# Reading a minibinder's interface with a HigA antidote protein

The target is a bacterial addiction module antidote protein of the HigA family, or possibly one domain of it. Its binding site spans helices and loops, mixing nonpolar and aromatic side chains with charged ones.

Target sequence: MSKSSIITSDETAPDLLSPLTPGELLKEEFLVPMGISQYRLAKETGIPAQRIGQIILGRRRVTADTDLRLCRYFGLTDGYWLRAQMAFDLEAEKRRIEPELDKIVPVQKAIAL

The starting minibinder, 79 residues long: MEEKLIEYIKRFFSPDFRPEEILFFAATFYVSYEAAYEFLRSIGVSDEKAREIIEKKKELKKKLGSFEEFMEFLKKLLR

Predicted structure:
Amino acid sequence: MSKSSIITSDETAPDLLSPLTPGELLKEEFLVPMGISQYRLAKETGIPAQRIGQIILGRRRVTADTDLRLCRYFGLTDGYWLRAQMAFDLEAEKRRIEPELDKIVPVQKAIAL
Amino acid sequence: MEEKLIEYIKRFFSPDFRPEEILFFAATFYVSYEAAYEFLRSIGVSDEKAREIIEKKKELKKKLGSFEEFMEFLKKLLR
């Protein structure tokens, strides 16, 4: 999994590095810079601390419930974390299966061909 | 702000998202500063503003209080 592989495995240009998972984004770009512990986050959002920890480690996905709680806590627009998750998932999966995607003919184009 | 940024918000996010939220997302989504710069450019941020955003992020280096300072910087840049 790209998240559990925190080190850069590629020897090429930095723009080939994986994006951050939602959990990495939460820890590195919110909690650390704001000085907020995972325990404080759990207490103040009502999200179980175990769940927060698993999300940060990339072992658990963000649900709508968690997104809404985090967005309210950080003053973000609803859906922020779900969209971060979607962006990560799409980029990682697109890279992995692009050759198979290239074989798929869009239904409108298939009719015209 | 730039037309491309507004289009990105409408297409990928919803109209409810504030431009500074989107700039913050783009600046922080990749670990690499080069990838973040390219992402900012792809959503319509000018070369000058994208460089300013990346330089500000480098300056702050996730120090305590850096989140609030960075968000304020982004808000000012959008004025």

Every structure here is modeled, and every verdict on binding is a prediction drawn from those models rather than a measurement. Each trial makes one substitution in the baseline, the best binder so far.

## Trial 1: Y30R

The binder's loop residue Tyr30 rests against target Pro19 and Glu91, hydrogen bonding to the latter. Should we expect Y30R to leave binding intact, or change it?

Result: Predicted binding changes, much for the worse. Arg30 forms a salt bridge with target Glu91 and a hydrogen bond to the Leu17 backbone. These apparently cannot replace a ring lying against proline.

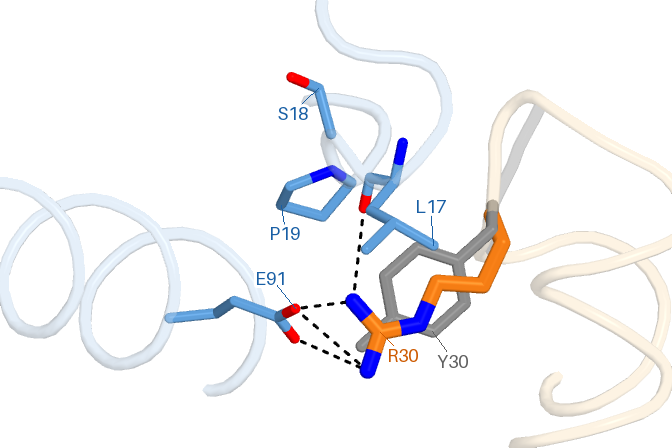
Y30R, with the old side chain gray, the new one orange, and target Leu17, Ser18, Pro19 and Glu91 blue. Each close-up shows one of several predicted models, with close polar atoms joined by dashes; the discussion ignores those that don't recur across predictions.

## Trial 2: K57R

Lys57, in binder helix 4, forms a salt bridge with target Glu29. Does K57R make a weaker binder?

Result: Yes, it is predicted to be weaker. Arginine keeps the bridge, but binder Lys62 loses its packing against target Glu28. The bulkier charged group may disturb its neighbors.

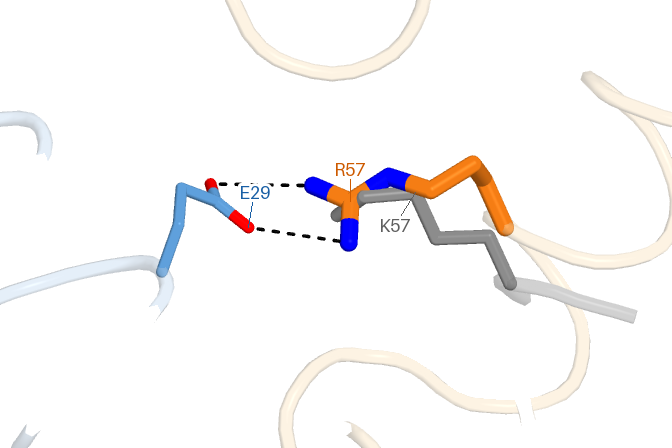
K57R beside target Glu29.

## Trial 3: T28I

Thr28, in binder helix 2, sits against target Glu29. What is the net effect of T28I?

Result: A large predicted loss in binding. The variant has no reliable placement on the target, so its contacts are unknown. A larger, wholly nonpolar side chain may fit poorly beside glutamate.

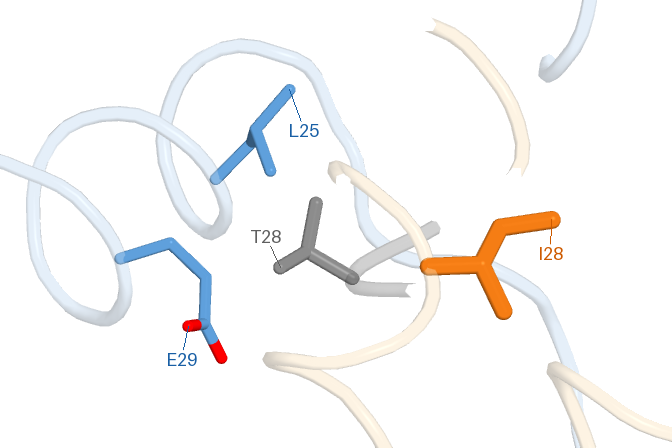
T28I laid onto the baseline's pose, with target Leu25 and Glu29.

## Trial 4: F17T

The binder's loop residue Phe17 lies across target Thr77, Gly79, Tyr80 and Arg83. Where does F17T belong: stronger, weaker or unchanged?

Result: Much weaker, by prediction. Of those four partners, threonine keeps only Thr77. It is probably too small to cover the surface that the ring spans.

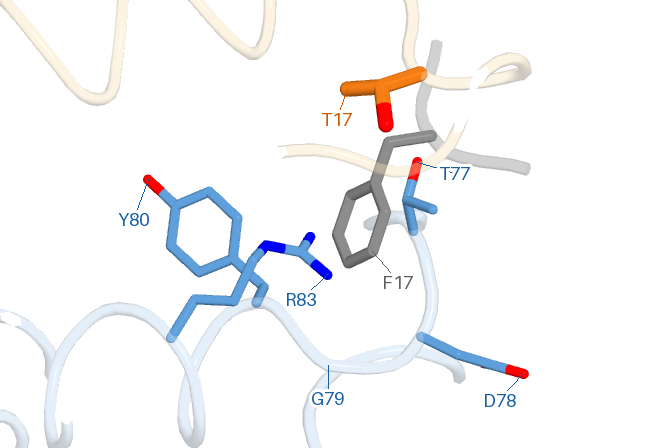
F17T with target Thr77, Gly79, Tyr80 and Arg83.

## Trial 5: F13W

Phe13, in binder helix 1, leans on target Arg83. Is F13W likely to hurt the interaction?

Result: No, it is expected to help. Trp13 keeps target Arg83 and also reaches Tyr80, suggesting that the larger ring system buries more of this patch. F13W joins the baseline.

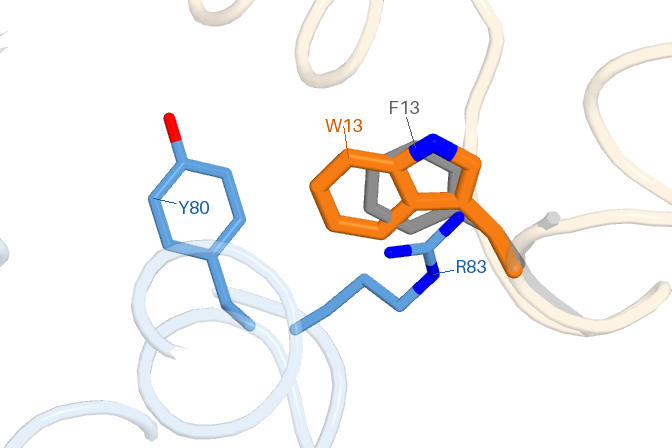
F13W with target Tyr80 and Arg83.

## Trial 6: F67W

Phe67, in binder helix 5, contacts target Phe30 and Met34. Does F67W leave binding as it is, or change it?

Result: Computed binding changes for the better. Trp67 holds both partners and adds target Pro33, probably filling this nonpolar patch more completely. F67W is carried forward alongside F13W.

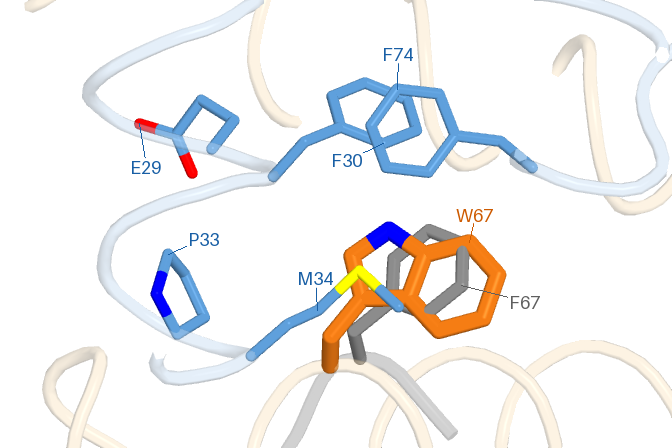
F67W with target Phe30, Pro33 and Met34.

## Trial 7: E21M

Glu21, in binder helix 2, touches target Leu76 and hydrogen bonds to both the backbone and side chain of Thr77. Is E21M a weaker binder?

Result: Yes, far weaker in the prediction, with no trustworthy bound arrangement. Methionine has similar length but lacks the carboxylate, so the likely cost is the loss of those hydrogen bonds.

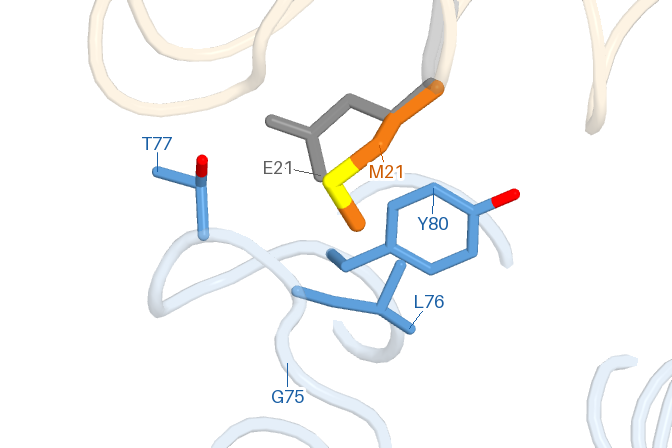
E21M laid onto the baseline's pose, with target Gly75, Leu76, Thr77 and Tyr80.

## Trial 8: F24V

Phe24, in binder helix 2, presses against target Glu29 and Phe30. What does F24V do to binding overall?

Result: The computed net loss is large, and the binder's position becomes uncertain. Short, branched valine presumably cannot supply the ring's broad packing face.

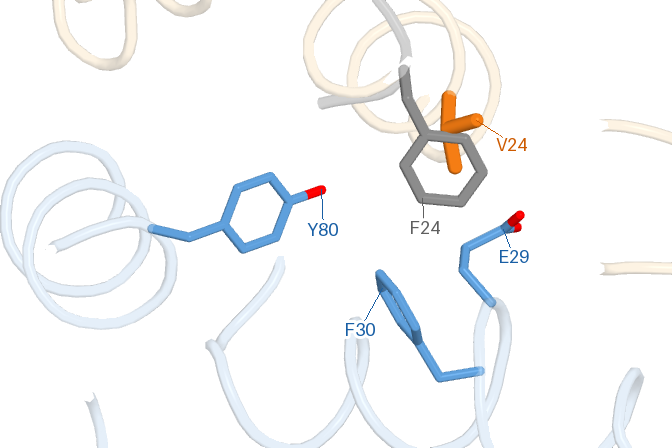
F24V with target Glu29, Phe30 and Tyr80.

## Trial 9: W13F

The binder's Trp13 contacts target Tyr80 and Arg83. With Trp67 now present, would you sort the reversal W13F as stronger, weaker or unchanged?

Result: Much weaker, as modeled. Phenylalanine again reaches only target Arg83, supporting the idea that tryptophan's contact with Tyr80 matters.

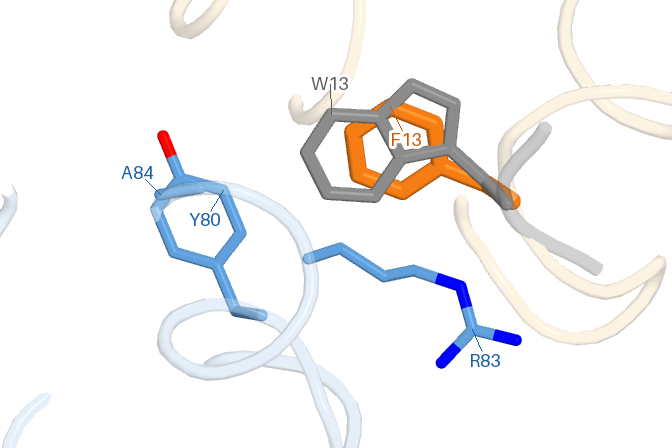
W13F with target Tyr80, Arg83 and Ala84.

## Trial 10: S66K

Ser66, in binder helix 5, only grazes target Pro33. Is S66K likely to harm binding?

Result: Yes, predicted binding suffers. Lys66 makes a backbone-to-backbone hydrogen bond with target Pro33, but binder Lys62 loses its packing there and its salt bridge to target Glu29. Those losses plausibly outweigh the gain.

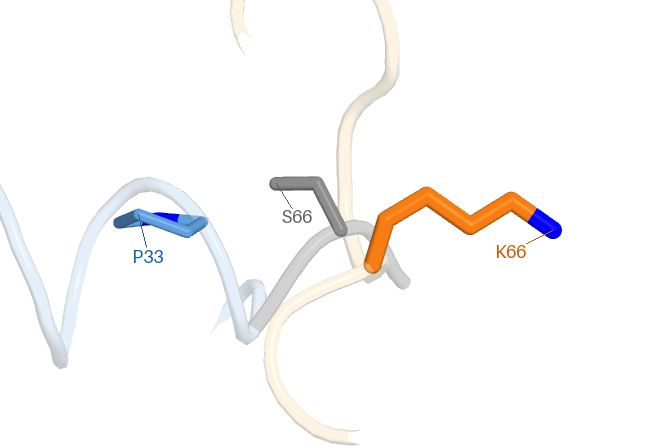
S66K beside target Pro33.

## Trial 11: E34L

Glu34, in binder helix 3, makes no consistent contact with the target. Should E34L leave binding intact, or alter it?

Result: It alters predicted binding, greatly for the worse, and no dependable pose emerges. The contacts do not explain this.

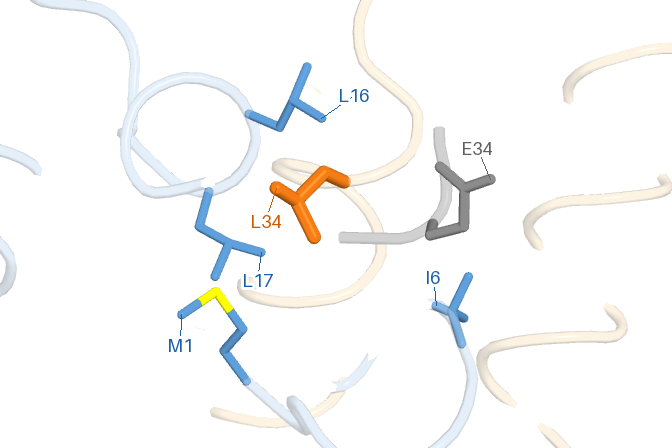
E34L laid onto the baseline's pose, with target Met1, Ile6, Leu16 and Leu17.

## Trial 12: F24H

The binder's Phe24 lies against target Glu29 and Phe30. Does F24H weaken binding?

Result: Not weaker, just about equivalent in the prediction. His24 keeps target Phe30 while losing Glu29, so a flat aromatic ring may suffice even when smaller and more polar. The baseline retains Phe24.

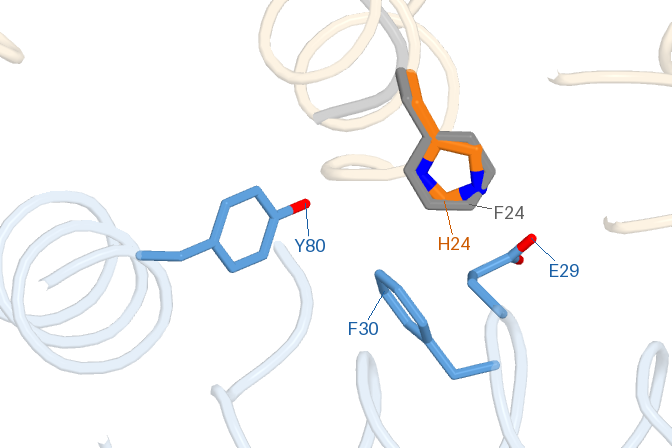
F24H with target Glu29, Phe30 and Tyr80.

## Trial 13: A35V

Ala35, in binder helix 3, lightly brushes target Leu16. What is the net effect of A35V?

Result: A large loss in modeled binding. Val35 makes only a glancing contact with target Leu17, which explains little. Valine's branching might crowd the site or suit the helix less well.

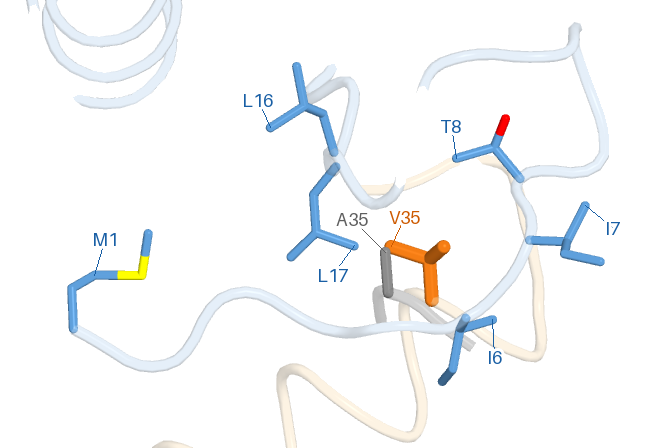
A35V with target Met1, Ile6, Ile7, Thr8, Leu16 and Leu17.

## Trial 14: F24Q

F24Q puts an amide in place of the binder ring that meets target Glu29 and Phe30. Which bin does it go in: stronger, weaker or no change?

Result: A far weaker predicted binder. Gln24 touches target Phe30 and even adds a hydrogen bond to Tyr80. Since histidine is tolerated, the missing ring is a likelier cause than polarity alone.

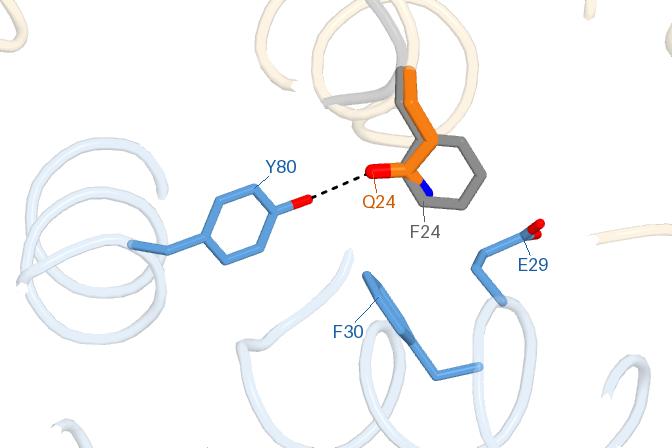
F24Q with target Glu29, Phe30 and Tyr80.

## Trial 15: F24A

F24A leaves a methyl group where the binder's Phe24 contacts target Glu29 and Phe30. Is that likely to hurt?

Result: Yes, it is expected to hurt badly. The variant cannot be placed with confidence. Across the side chains tried here, the simplest reading is that this position needs an aromatic ring.

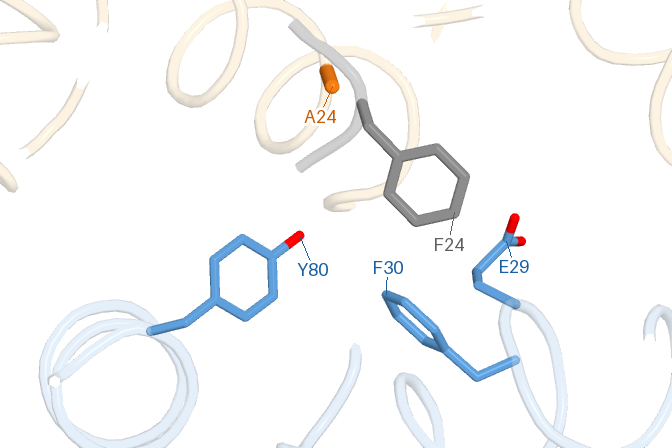
F24A with target Glu29, Phe30 and Tyr80.

## Trial 16: E68S

Glu68, in binder helix 5, just skims target Met34. Will E68S preserve binding, or change it?

Result: Predicted binding changes for the worse. Ser68 has no persistent target contact. So small a difference hardly accounts for the outcome, though serine's lower preference for helices may contribute.

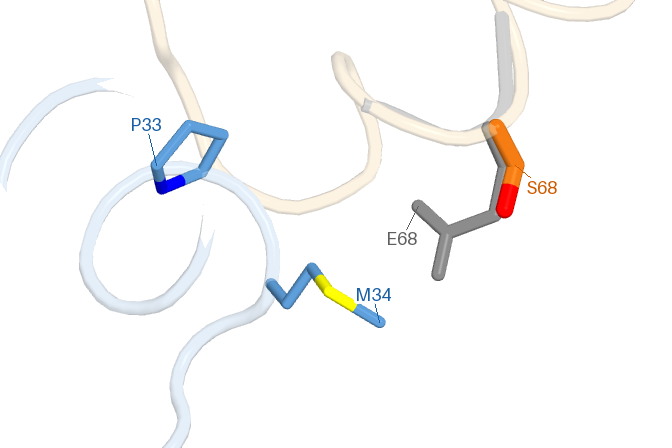
E68S with target Pro33 and Met34.

## Trial 17: W67G

The binder's Trp67 covers target Phe30, Pro33 and Met34. Does W67G give a weaker binder?

Result: Yes, much weaker by computation. Glycine scarcely reaches target Pro33, and binder Lys62 loses its contacts with target Glu29 and Pro33. Removing the side chain probably uncovers the nonpolar patch and may loosen helix 5.

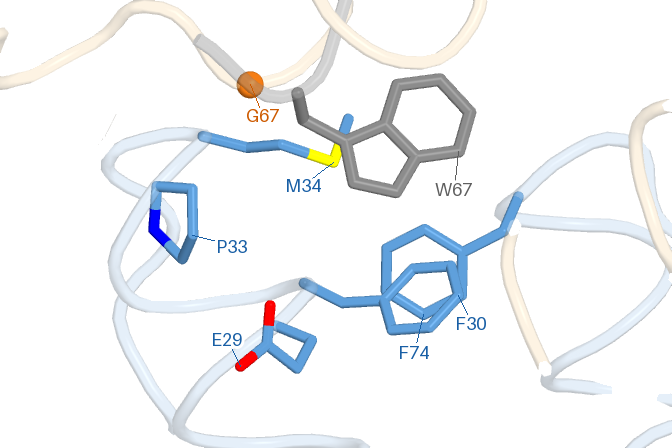
W67G with target Glu29, Phe30, Pro33 and Met34.

## Trial 18: K62T

The binder's loop residue Lys62 lies along target Glu28 and Pro33 and forms salt bridges with Glu28 and Glu29. On balance, what does K62T do?

Result: It brings a large net loss in predicted binding. Thr62 makes no lasting target contact, presumably lacking both reach and charge. Binder Lys61 picks up a bridge to target Glu29, but apparently cannot compensate.

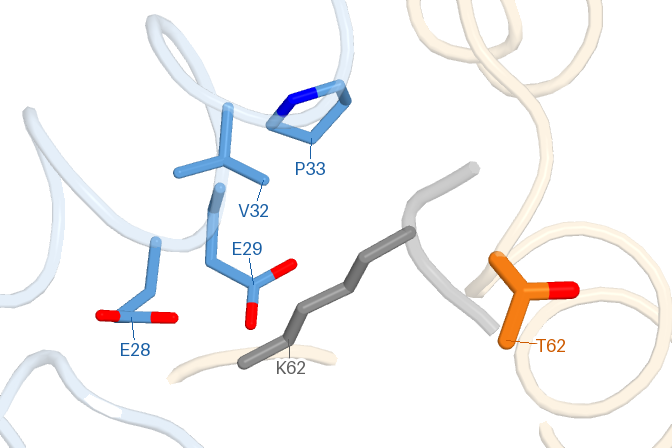
K62T with target Glu28, Glu29, Val32 and Pro33.

## Trial 19: W13L

Trp13, in binder helix 1, rests on target Tyr80 and Arg83. Is W13L stronger, weaker or the same?

Result: Far weaker, the model predicts. Leu13 holds neither partner, and binder Phe12 loses its backbone hydrogen bond to target Arg83. Nonpolar character alone seems insufficient without tryptophan's size and flat face.

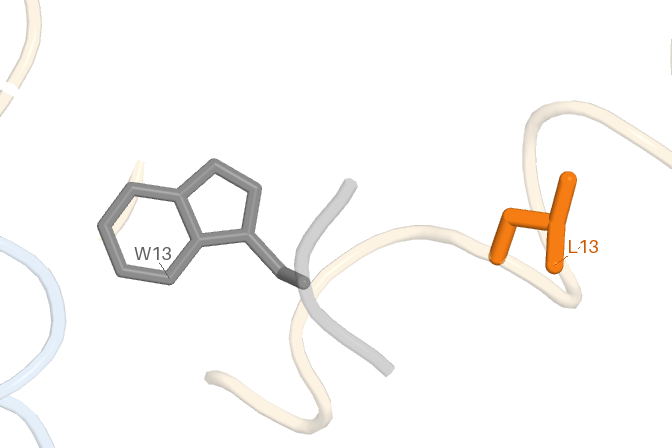
W13L, with the baseline binder laid onto the variant's pose.

## What this target wants from a binder

The best design carries F13W and F67W. It is predicted to bind better than the starting design, and its interface is modeled with confidence.

Final sequence: MEEKLIEYIKRFWSPDFRPEEILFFAATFYVSYEAAYEFLRSIGVSDEKAREIIEKKKELKKKLGSWEEFMEFLKKLLR

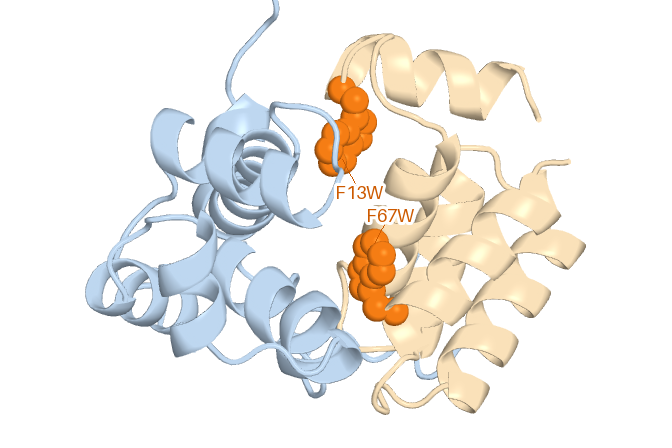
The final complex, with the target pale blue, the binder pale orange, and the F13W and F67W side chains as orange spheres.

The predictions favor broad aromatic side chains on two target patches. Around target Tyr80 and Arg83, they prefer tryptophan at binder position 13, with Phe17 covering the adjoining loop. Around target Phe30, Pro33 and Met34, they prefer tryptophan at binder position 67 and a ring, either phenylalanine or histidine, at 24. Elsewhere, binder Tyr30 is favored over arginine against target Pro19. Binder Phe25 and Phe29 also pack extensively, though no trial tests them.

Among polar contacts, the predictions favor keeping binder Glu21 to accept hydrogen bonds from target Thr77, and binder Lys57 and Lys62 to pair with the acidic patch of target Glu28 and Glu29, with the binder's small Thr28 alongside.

They disfavor trading interface rings for small or flexible side chains, even when a new hydrogen bond appears. They also argue for caution at binder positions 34, 35, 66 and 68, where the original residues have little or no target contact, yet each substitution tried lowers predicted binding.